# Design review: a minibinder for tRNA pseudouridine synthase C

The target is tRNA pseudouridine synthase C from Gammaproteobacteria.

Target sequence: MNNEPKIIFEDDQLLAAYKPEGWLVHRSEIDRYENRILLQYLRDLCGQYLYPVHRLDKPTSGVIIFGKSGEIAAQLQRQLESDNSVKKYLAVCRGHCLEQGFIDYPLPPVADFKHQRKRPRAELPRQPAITLYRRLDTIELPYEVDKYPTSRYSLVEIQLKTGRRHQIRRHFKHLHHPLIGCPKYGKSSHNRFFAQQFGIERLLLHAIQLEINHPIMEKRLTINSTPKGNFLELIEKLKWDDHFRKSESKS

Starting binder sequence: MAEKLTKEEIVEALRIVLRMRKAFTDGDNEGIDREHRKLRELVSDENMPEIQELIKKGLTPEEVERL

Here is the predicted structure of the unmutated complex.
């Protein structure tokens, strides 16, 4: 009920919002029956046209920005494709990953439409994809989910240097630490465990921070979104909540 | 095919990665980008998978030097 989009920051040039899990940023042919469209909801809420700048996957929650004009949106888009932006995420993965890691591993394109999935993606040119992460915490639970007598998970902070579709989800599968709650790249036994044990039926991936240069004013803008709903409840239950409070307290 | 990395090049690549890790922890985004550029200048696309495997294993520059 309270998992609705929310405006985090708004001025004359741009709007930043919280995108809930399961909302599309804008209407797409693949999900043409999905009625939860963030762009339209925010346009109705603020009474203005908003221009897309970037997107989050449908199952990914967190901070997202829009331009209030086409020119501003284009400037912001160029910035997000460059080294002038910082994009940080919070995730839960299977296993105990390294304390810090660096992934420089090119990824093939992901189809946006059903007919594009007819061919193996290995035939398409790979695109640069760079992800950094640090492990914020771990837990070992006394449950045999797979063939091991206990199950292990990590809370990770992630910074993207590139923004390929499903990049974090694919890179963490590549690490053999797939994200919890990911149906496409995750491990079904661990996803079921989280559903049964914690009531978690979503991808545990949240865009916690976006840092940009304001397109008009000469200032650096940092926009934060802490986890909400059952993601936050899980963090608290596992006693991981100190880590996300630090990101909220800084401007 | 690109030439294989020497032991000295592998050790230097891992040192660059350690500096990149420190920059990330420190919130030094310019430092991250600088060290990544150094890494890509040292390590070709063909050799990057070898470095990535060493990173995944958690090997330090000192451990590789002893090999």
């Amino acid at each position: 009920m309270n998992n609705e989009p929310k405006i985090i920051f708004e001025d004359d040039q741009l709007l930043a919002a919280y995108k809930p899990e399961g909302w599309l940023v804008h209407r797409s042919e693949i999900d043409r029956y999905e009625n939860r469209i963030l762009l339209q909801y925010l346009r109705d809420l603020c009474g203005q046209y908003l221009y897309p700048v970037h997107r989050l996957d449908k199952p990914t929650s967190g901070v997202i920005i829009f331009g209030k004009s086409g020119e501003i949106a284009a400037q912001l888009q160029r910035q997000l494709e460059s080294d002038n932006s910082v994009k940080k995420y919070l995730a839960v993965c299977r296993g105990h990953c390294l304390e810090q890691g660096f992934i420089d591993y090119p990824l093939p394109p992901v189809a946006d439409f059903k007919h594009q999935r007819k061919r193996p993606r290995a035939e398409l040119p790979r695109q640069p994809a760079i992800t950094l992460y640090r492990r914020l915490d771990t837990i070992e639970l006394p449950y045999e989910v797979d063939k091991y007598p206990t199950s292990r998970y990590s809370l990770v902070e992630i910074q993207l240097k590139t923004g390929r579709r499903h990049q974090i989800r694919r890179h963490f599968k590549h690490l053999h630490h797939p994200l919890i709650g990911c149906p496409k790249y995750g491990k079904s036994s661990h996803n079921r465990f989280f559903a049964q044990q914690f009531g978690i039926e979503r991808l545990l991936l949240h865009a916690i921070q976006l840092e940009i240069n304001h397109p008009i004013m000469e200032k650096r803008l940092t926009i934060n979104s802490t986890p909400k709903g059952n993601f936050l409840e899980l963090i608290e239950k596992l006693k991981w909540d100190d880590h996300f409070r630090k990101s909220e307290s800084k401007s | 095919m690109a030439e294989k990395l020497t032991k000295e090049e592998i050790v230097e690549a891992l040192r660059i990665v350690l500096r990149m890790r420190k920059a990330f922890t420190d919130g030094d985004n310019e430092g991250i980008d600088r060290e990544h550029r150094k890494l890509r200048e040292l390590v070709s696309d063909e050799n990057m998978p070898e470095i990535q495997e060493l990173i995944k294993k958690g090997l330090t520059p000192e451990e590789v030097e002893r090999l």

Nothing here was measured in a lab: the structures are predictions, and each outcome reflects how a model scores the interface.

## 1. M20Y

M20Y, in binder helix 1, ranks far lower than the starting design. M20 rests against F102 and L132 on the target's strands, whereas the tyrosine variant cannot be placed reliably on the target. A rigid, bulky ring may fit poorly where flexible methionine can adapt. M20 stays.

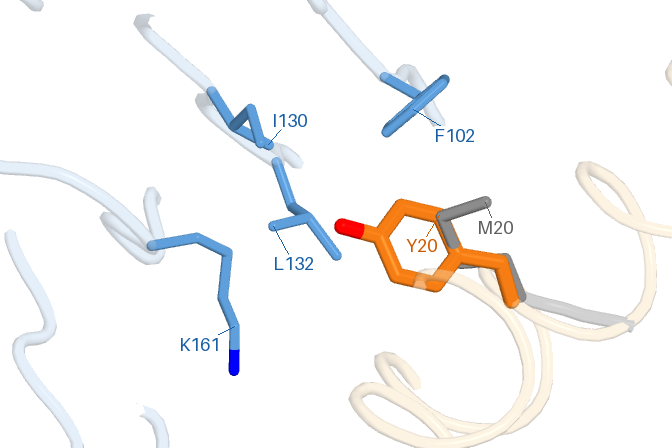
M20Y beside target F102, I130, L132 and K161, with the old side chain in gray, the new one in orange and target residues in blue. The close-ups each come from a single predicted structure, whose polar contacts are dashed; the discussion ignores those that don't recur across predictions.

## 2. K22R and I55A

Together, K22R in helix 1 and I55A in helix 3 underperform the starting design in silico. Binder position 22 only grazes target Q100 as either lysine or arginine. I55 lightly contacts target L98 and F102, and alanine reaches only L98. The loss of hydrophobic bulk may matter, but the two effects cannot be separated. Neither mutation is kept.

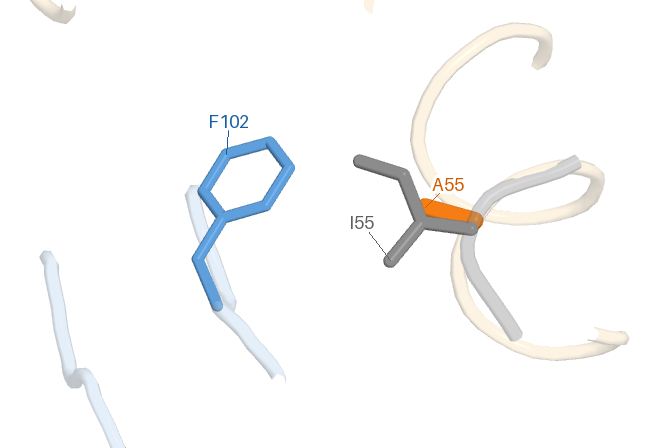
I55A shown with target F102.

## 3. M20G

With M20G, predicted affinity is much lower than for the starting design. Glycine has no side chain to lay against target F102 and L132, and the model finds no dependable binding arrangement. Glycine also tends to destabilize helices, so the cost could involve helix 1 itself as well as the interface. The mutation is dropped.

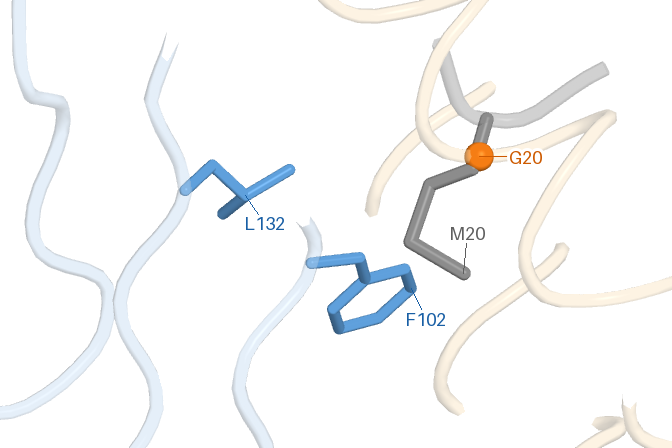
M20G shown with target F102 and L132.

## 4. I55V

I55V outperforms the starting design in silico. Valine is one carbon smaller than isoleucine but remains branched and hydrophobic, and it makes the same marginal contacts with target L98 and F102. The contacts therefore do not explain the gain. This variant becomes the best design so far.

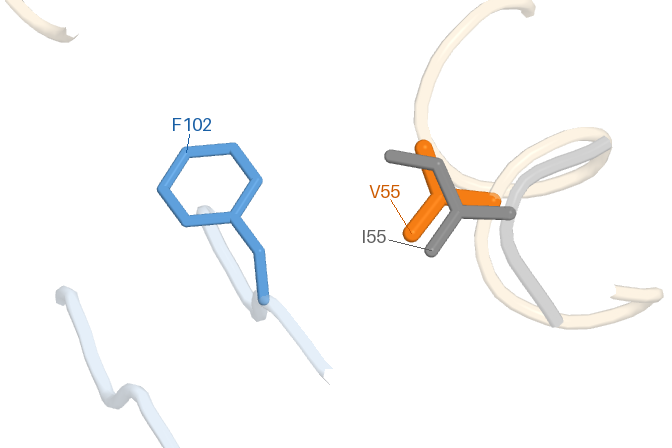
I55V shown with target F102.

## 5. T25I and D33N

The pairing of T25I in helix 1 with D33N in helix 2 is computed to be favorable relative to the I55V design. Binder position 25 trades a hydrogen bond to target Q100 for a glancing contact with target R134.

Binder D33 forms a salt bridge with target K161, but also sits against the negatively charged target loop residue D83. Neutral N33 hydrogen-bonds to both K161 and the D83 backbone. Relief of charge repulsion is a plausible reason for the gain, although neither mutation is tested alone. Both are carried forward with I55V.

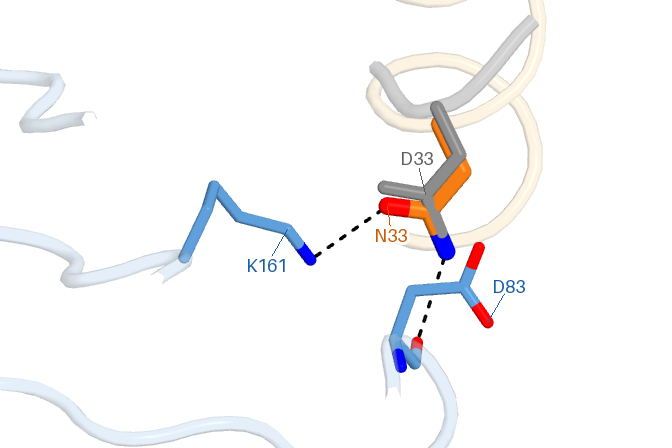
D33N shown with target D83 and K161.

## 6. Q52R

Q52R, in helix 3, is far inferior by the score to the best design so far. Q52 lies against target I103 and D104 and hydrogen-bonds to the D104 backbone. Arginine keeps that bond, but its packing shifts from target I103 to Y105, and binder K56 loses contact with target L175. The longer, charged side chain may disturb how helix 3 sits. Q52 is retained.

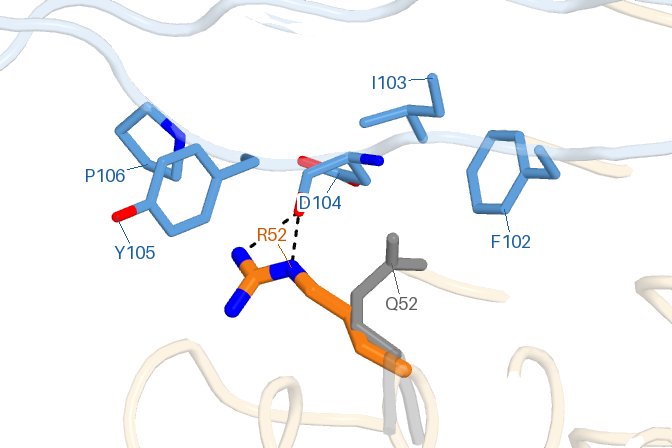
Q52R shown with target F102, I103, D104, Y105 and P106.

## 7. N29M and M48I

The variant carrying N29M in helix 2 and M48I in helix 3 ranks far lower than the best design so far. Beforehand, binder N29 touches target V86 and hydrogen-bonds to target Q159, K161 and the D83 backbone, while binder M48 leans on target D104. Afterward, the predicted complex is too uncertain to interpret. Methionine cannot reproduce asparagine's hydrogen bonds, which is a likely cost, but M48I may also contribute. Both are discarded.

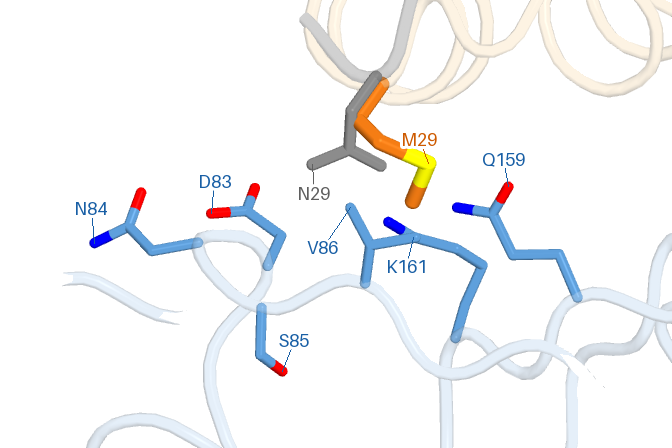
N29M laid onto the earlier design's pose, with target D83, N84, S85, V86, Q159 and K161.

## 8. K56E

K56E, in helix 3, leaves predicted affinity essentially unchanged. K56 hydrogen-bonds to the backbone of target H174 and contacts target L175; glutamate also bonds to H174 and keeps the L175 contact. Binder Q52 gains a hydrogen bond to the target F102 backbone but loses its packing against target D104. Tolerance of this reversal suggests that the charge at position 56 matters little. The best design so far keeps K56.

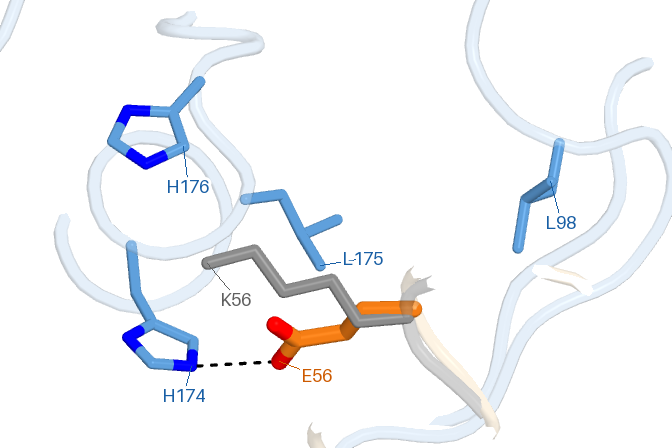
K56E shown with target L98, H174, L175 and H176.

## 9. N29D

N29D is computed to be unfavorable against the best design so far. Aspartate preserves the contact with target V86 and the hydrogen bond to target Q159, and forms a salt bridge with target K161. However, binder positions 29 and 33 both lose their hydrogen bonds to the target D83 backbone. Elsewhere, binder F24 loses contact with target E157, and binder K56 gains a hydrogen bond to target H176.

Aspartate lacks the amide group that lets asparagine donate hydrogen bonds, and it brings negative charge near D83. These costs seem to outweigh the salt bridge, and N29 stays.

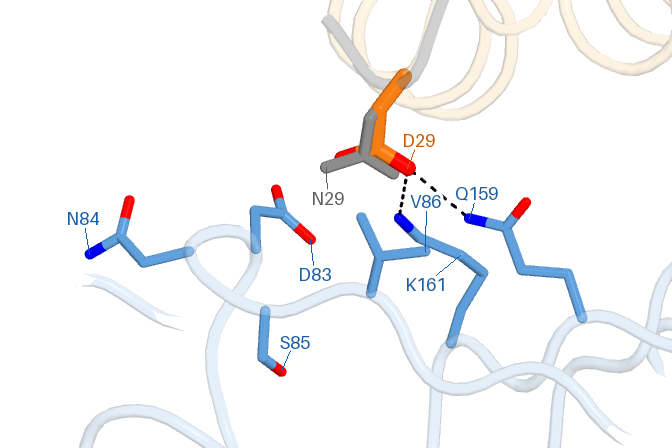
N29D shown with target D83, N84, S85, V86, Q159 and K161.

## 10. F24W

F24W, in helix 1, underperforms the best design so far in silico. F24 covers the target strand residues L132, Y133, R134, E157 and Q159. Tryptophan keeps all of these, reaches target I158 and adds a hydrogen bond to Q159, so the contacts alone do not account for the decline. The larger ring may simply be harder to accommodate. F24 is retained.

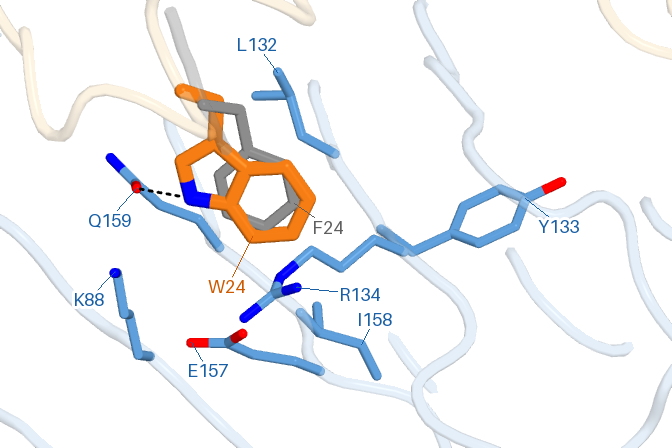
F24W shown with target K88, L132, Y133, R134, E157, I158 and Q159.

## 11. L39S

Predicted affinity is much lower with L39S, in helix 2, than for the best design so far. L39 is one of several binder side chains gathered around target F102, and with serine the model no longer settles on a trustworthy complex. A small polar residue probably leaves the aromatic ring poorly covered and may also weaken the binder's own core. The mutation is dropped.

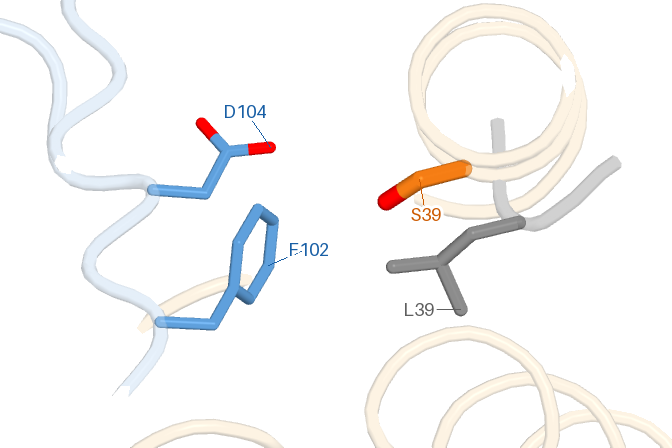
L39S shown with target F102 and D104.

## 12. M20Y

M20Y, now made in the design carrying I55V, T25I and D33N, ranks far lower than that design. This time the complex can be interpreted, and tyrosine contacts target F102 and L132 as methionine does.

The differences lie elsewhere. Binder H36 loses contact with target F102, binder F24 with target E157, and binder K56 loses its hydrogen bond to the target H174 backbone, while binder Q52 gains contact with F102. The ring appears to fit only by unsettling the surrounding interface, so M20 stays.

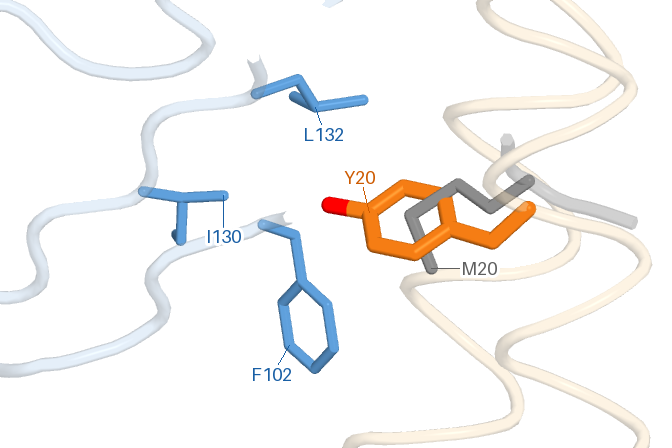
M20Y shown with target F102, I130 and L132.

## 13. K56L

K56L ranks about level with the best design so far. Leucine gives up the hydrogen bond to the target H174 backbone but still meets target L175, and binder Q52 picks up contact with target F102. Together with K56E, this suggests a permissive position where positive, negative and nonpolar side chains serve similarly. The mutation is not carried forward.

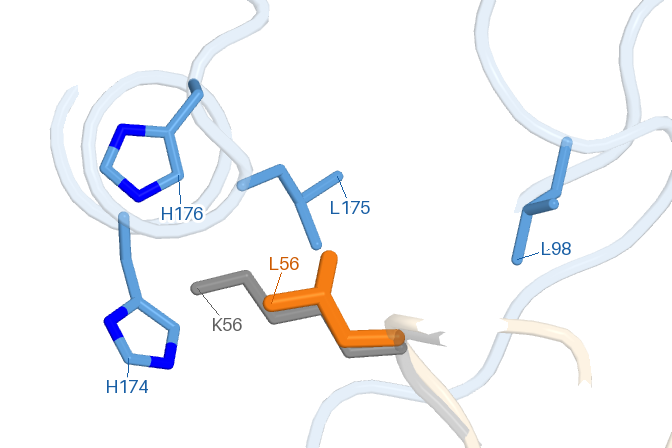
K56L shown with target L98, H174, L175 and H176.

## 14. R21L

R21L, in helix 1, is superior by the score to the best design so far. Arginine contacts only target Q100, whereas leucine lies along target Q100, G101 and F102. Binder I25 also settles against target R134. In exchange, binder F24 loses target E157, and binder K56 loses its target L175 contact and its bond to the target H174 backbone.

Extending the hydrophobic cover around F102 plausibly outweighs those losses. R21L joins the best design so far.

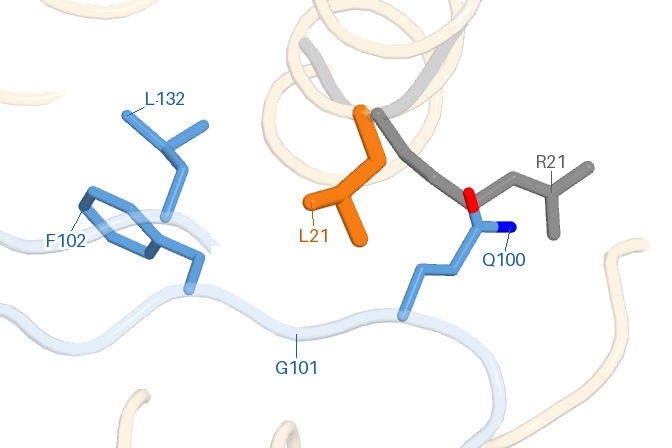
R21L shown with target Q100, G101, F102 and L132.

## 15. L21F and Q52F

Combining L21F with Q52F is computed to be strongly unfavorable relative to the R21L design. F21 touches the same target residues as leucine, though binder I25 loses its packing against target R134. F52 keeps target I103 and reaches target H174 and L175, but gives up both the contact and the backbone hydrogen bond with target D104. Losing that polar anchor is one possible cause, and extra bulk at position 21 is another. Neither mutation is kept.

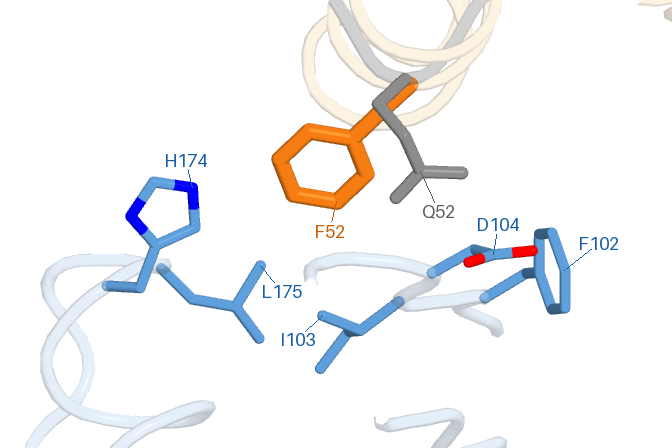
Q52F shown with target F102, I103, D104, H174 and L175.

## 16. M20T and H36Y

M20T in helix 1 with H36Y in helix 2 performs on a par with the best design so far in silico. Threonine loses target F102 and only brushes target L132. Y36 retains histidine's contacts with target F102 and I130 and its hydrogen bond to target D104, and adds packing against D104. Binder N29 loses its hydrogen bond to target K161.

The larger residue at 36 may offset the smaller one at 20, or each mutation may be tolerated alone. The pair is not adopted.

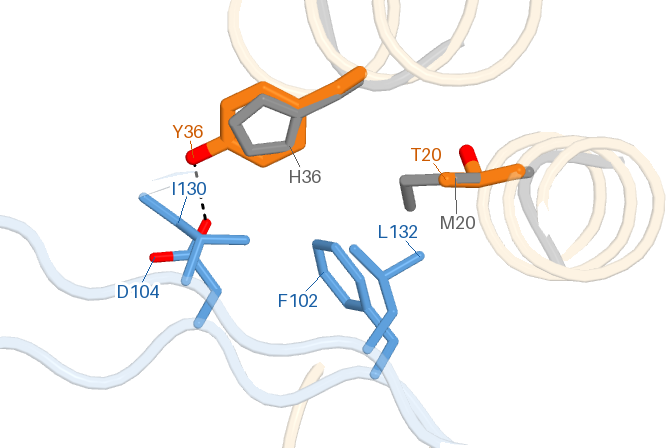
H36Y and M20T shown with target F102, D104, I130 and L132.

## Final design

The best design overall is variant 14, which carries R21L, T25I, D33N and I55V. It ranks far higher than the starting design, and its interface is predicted with confidence.

Final binder sequence: MAEKLTKEEIVEALRIVLRMLKAFIDGDNEGINREHRKLRELVSDENMPEIQELVKKGLTPEEVERL

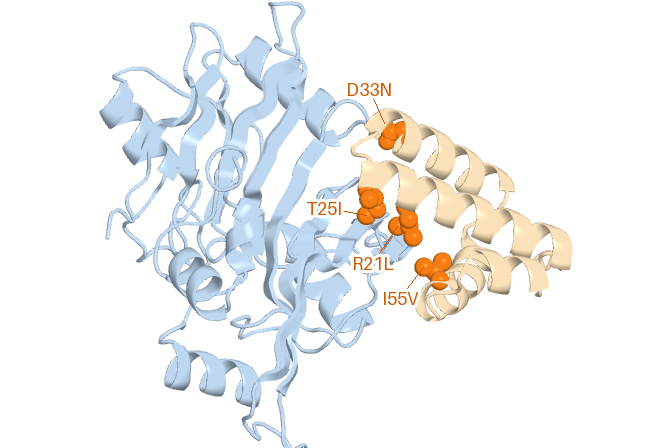
The whole final complex, with the target in pale blue, the binder in pale orange and side chains that differ from the start as orange spheres.

## What this target wants from a binder

The predictions favor hydrophobic cover over the target's strands. Binder V17, M20, L21, H36 and L39 surround target F102, while binder M20, F24 and I32 meet target L132. Leucine is preferred to arginine at 21 and to serine at 39, and phenylalanine to tryptophan at 24. Position 20 suits methionine, with threonine tolerated at least alongside H36Y.

Around this patch, the predictions favor neutral amides. Binder N29 and N33 hydrogen-bond to target K161 and the D83 backbone, although N33 is assessed only together with I25. Binder Q52 bonds to the backbone of target D104, a residue that binder H36 and R40 also engage. Valine is favored over isoleucine at binder position 55 for reasons the contacts leave unclear, and position 56 accepts varied chemistry.

The computed results argue against tyrosine or glycine at binder position 20, aspartate at 29, serine at 39 and arginine at 52. They also disfavor K22R with I55A, N29M with M48I, and L21F with Q52F, but only as pairs. Adding bulk or a salt bridge does not by itself raise predicted affinity, as F24W and N29D show.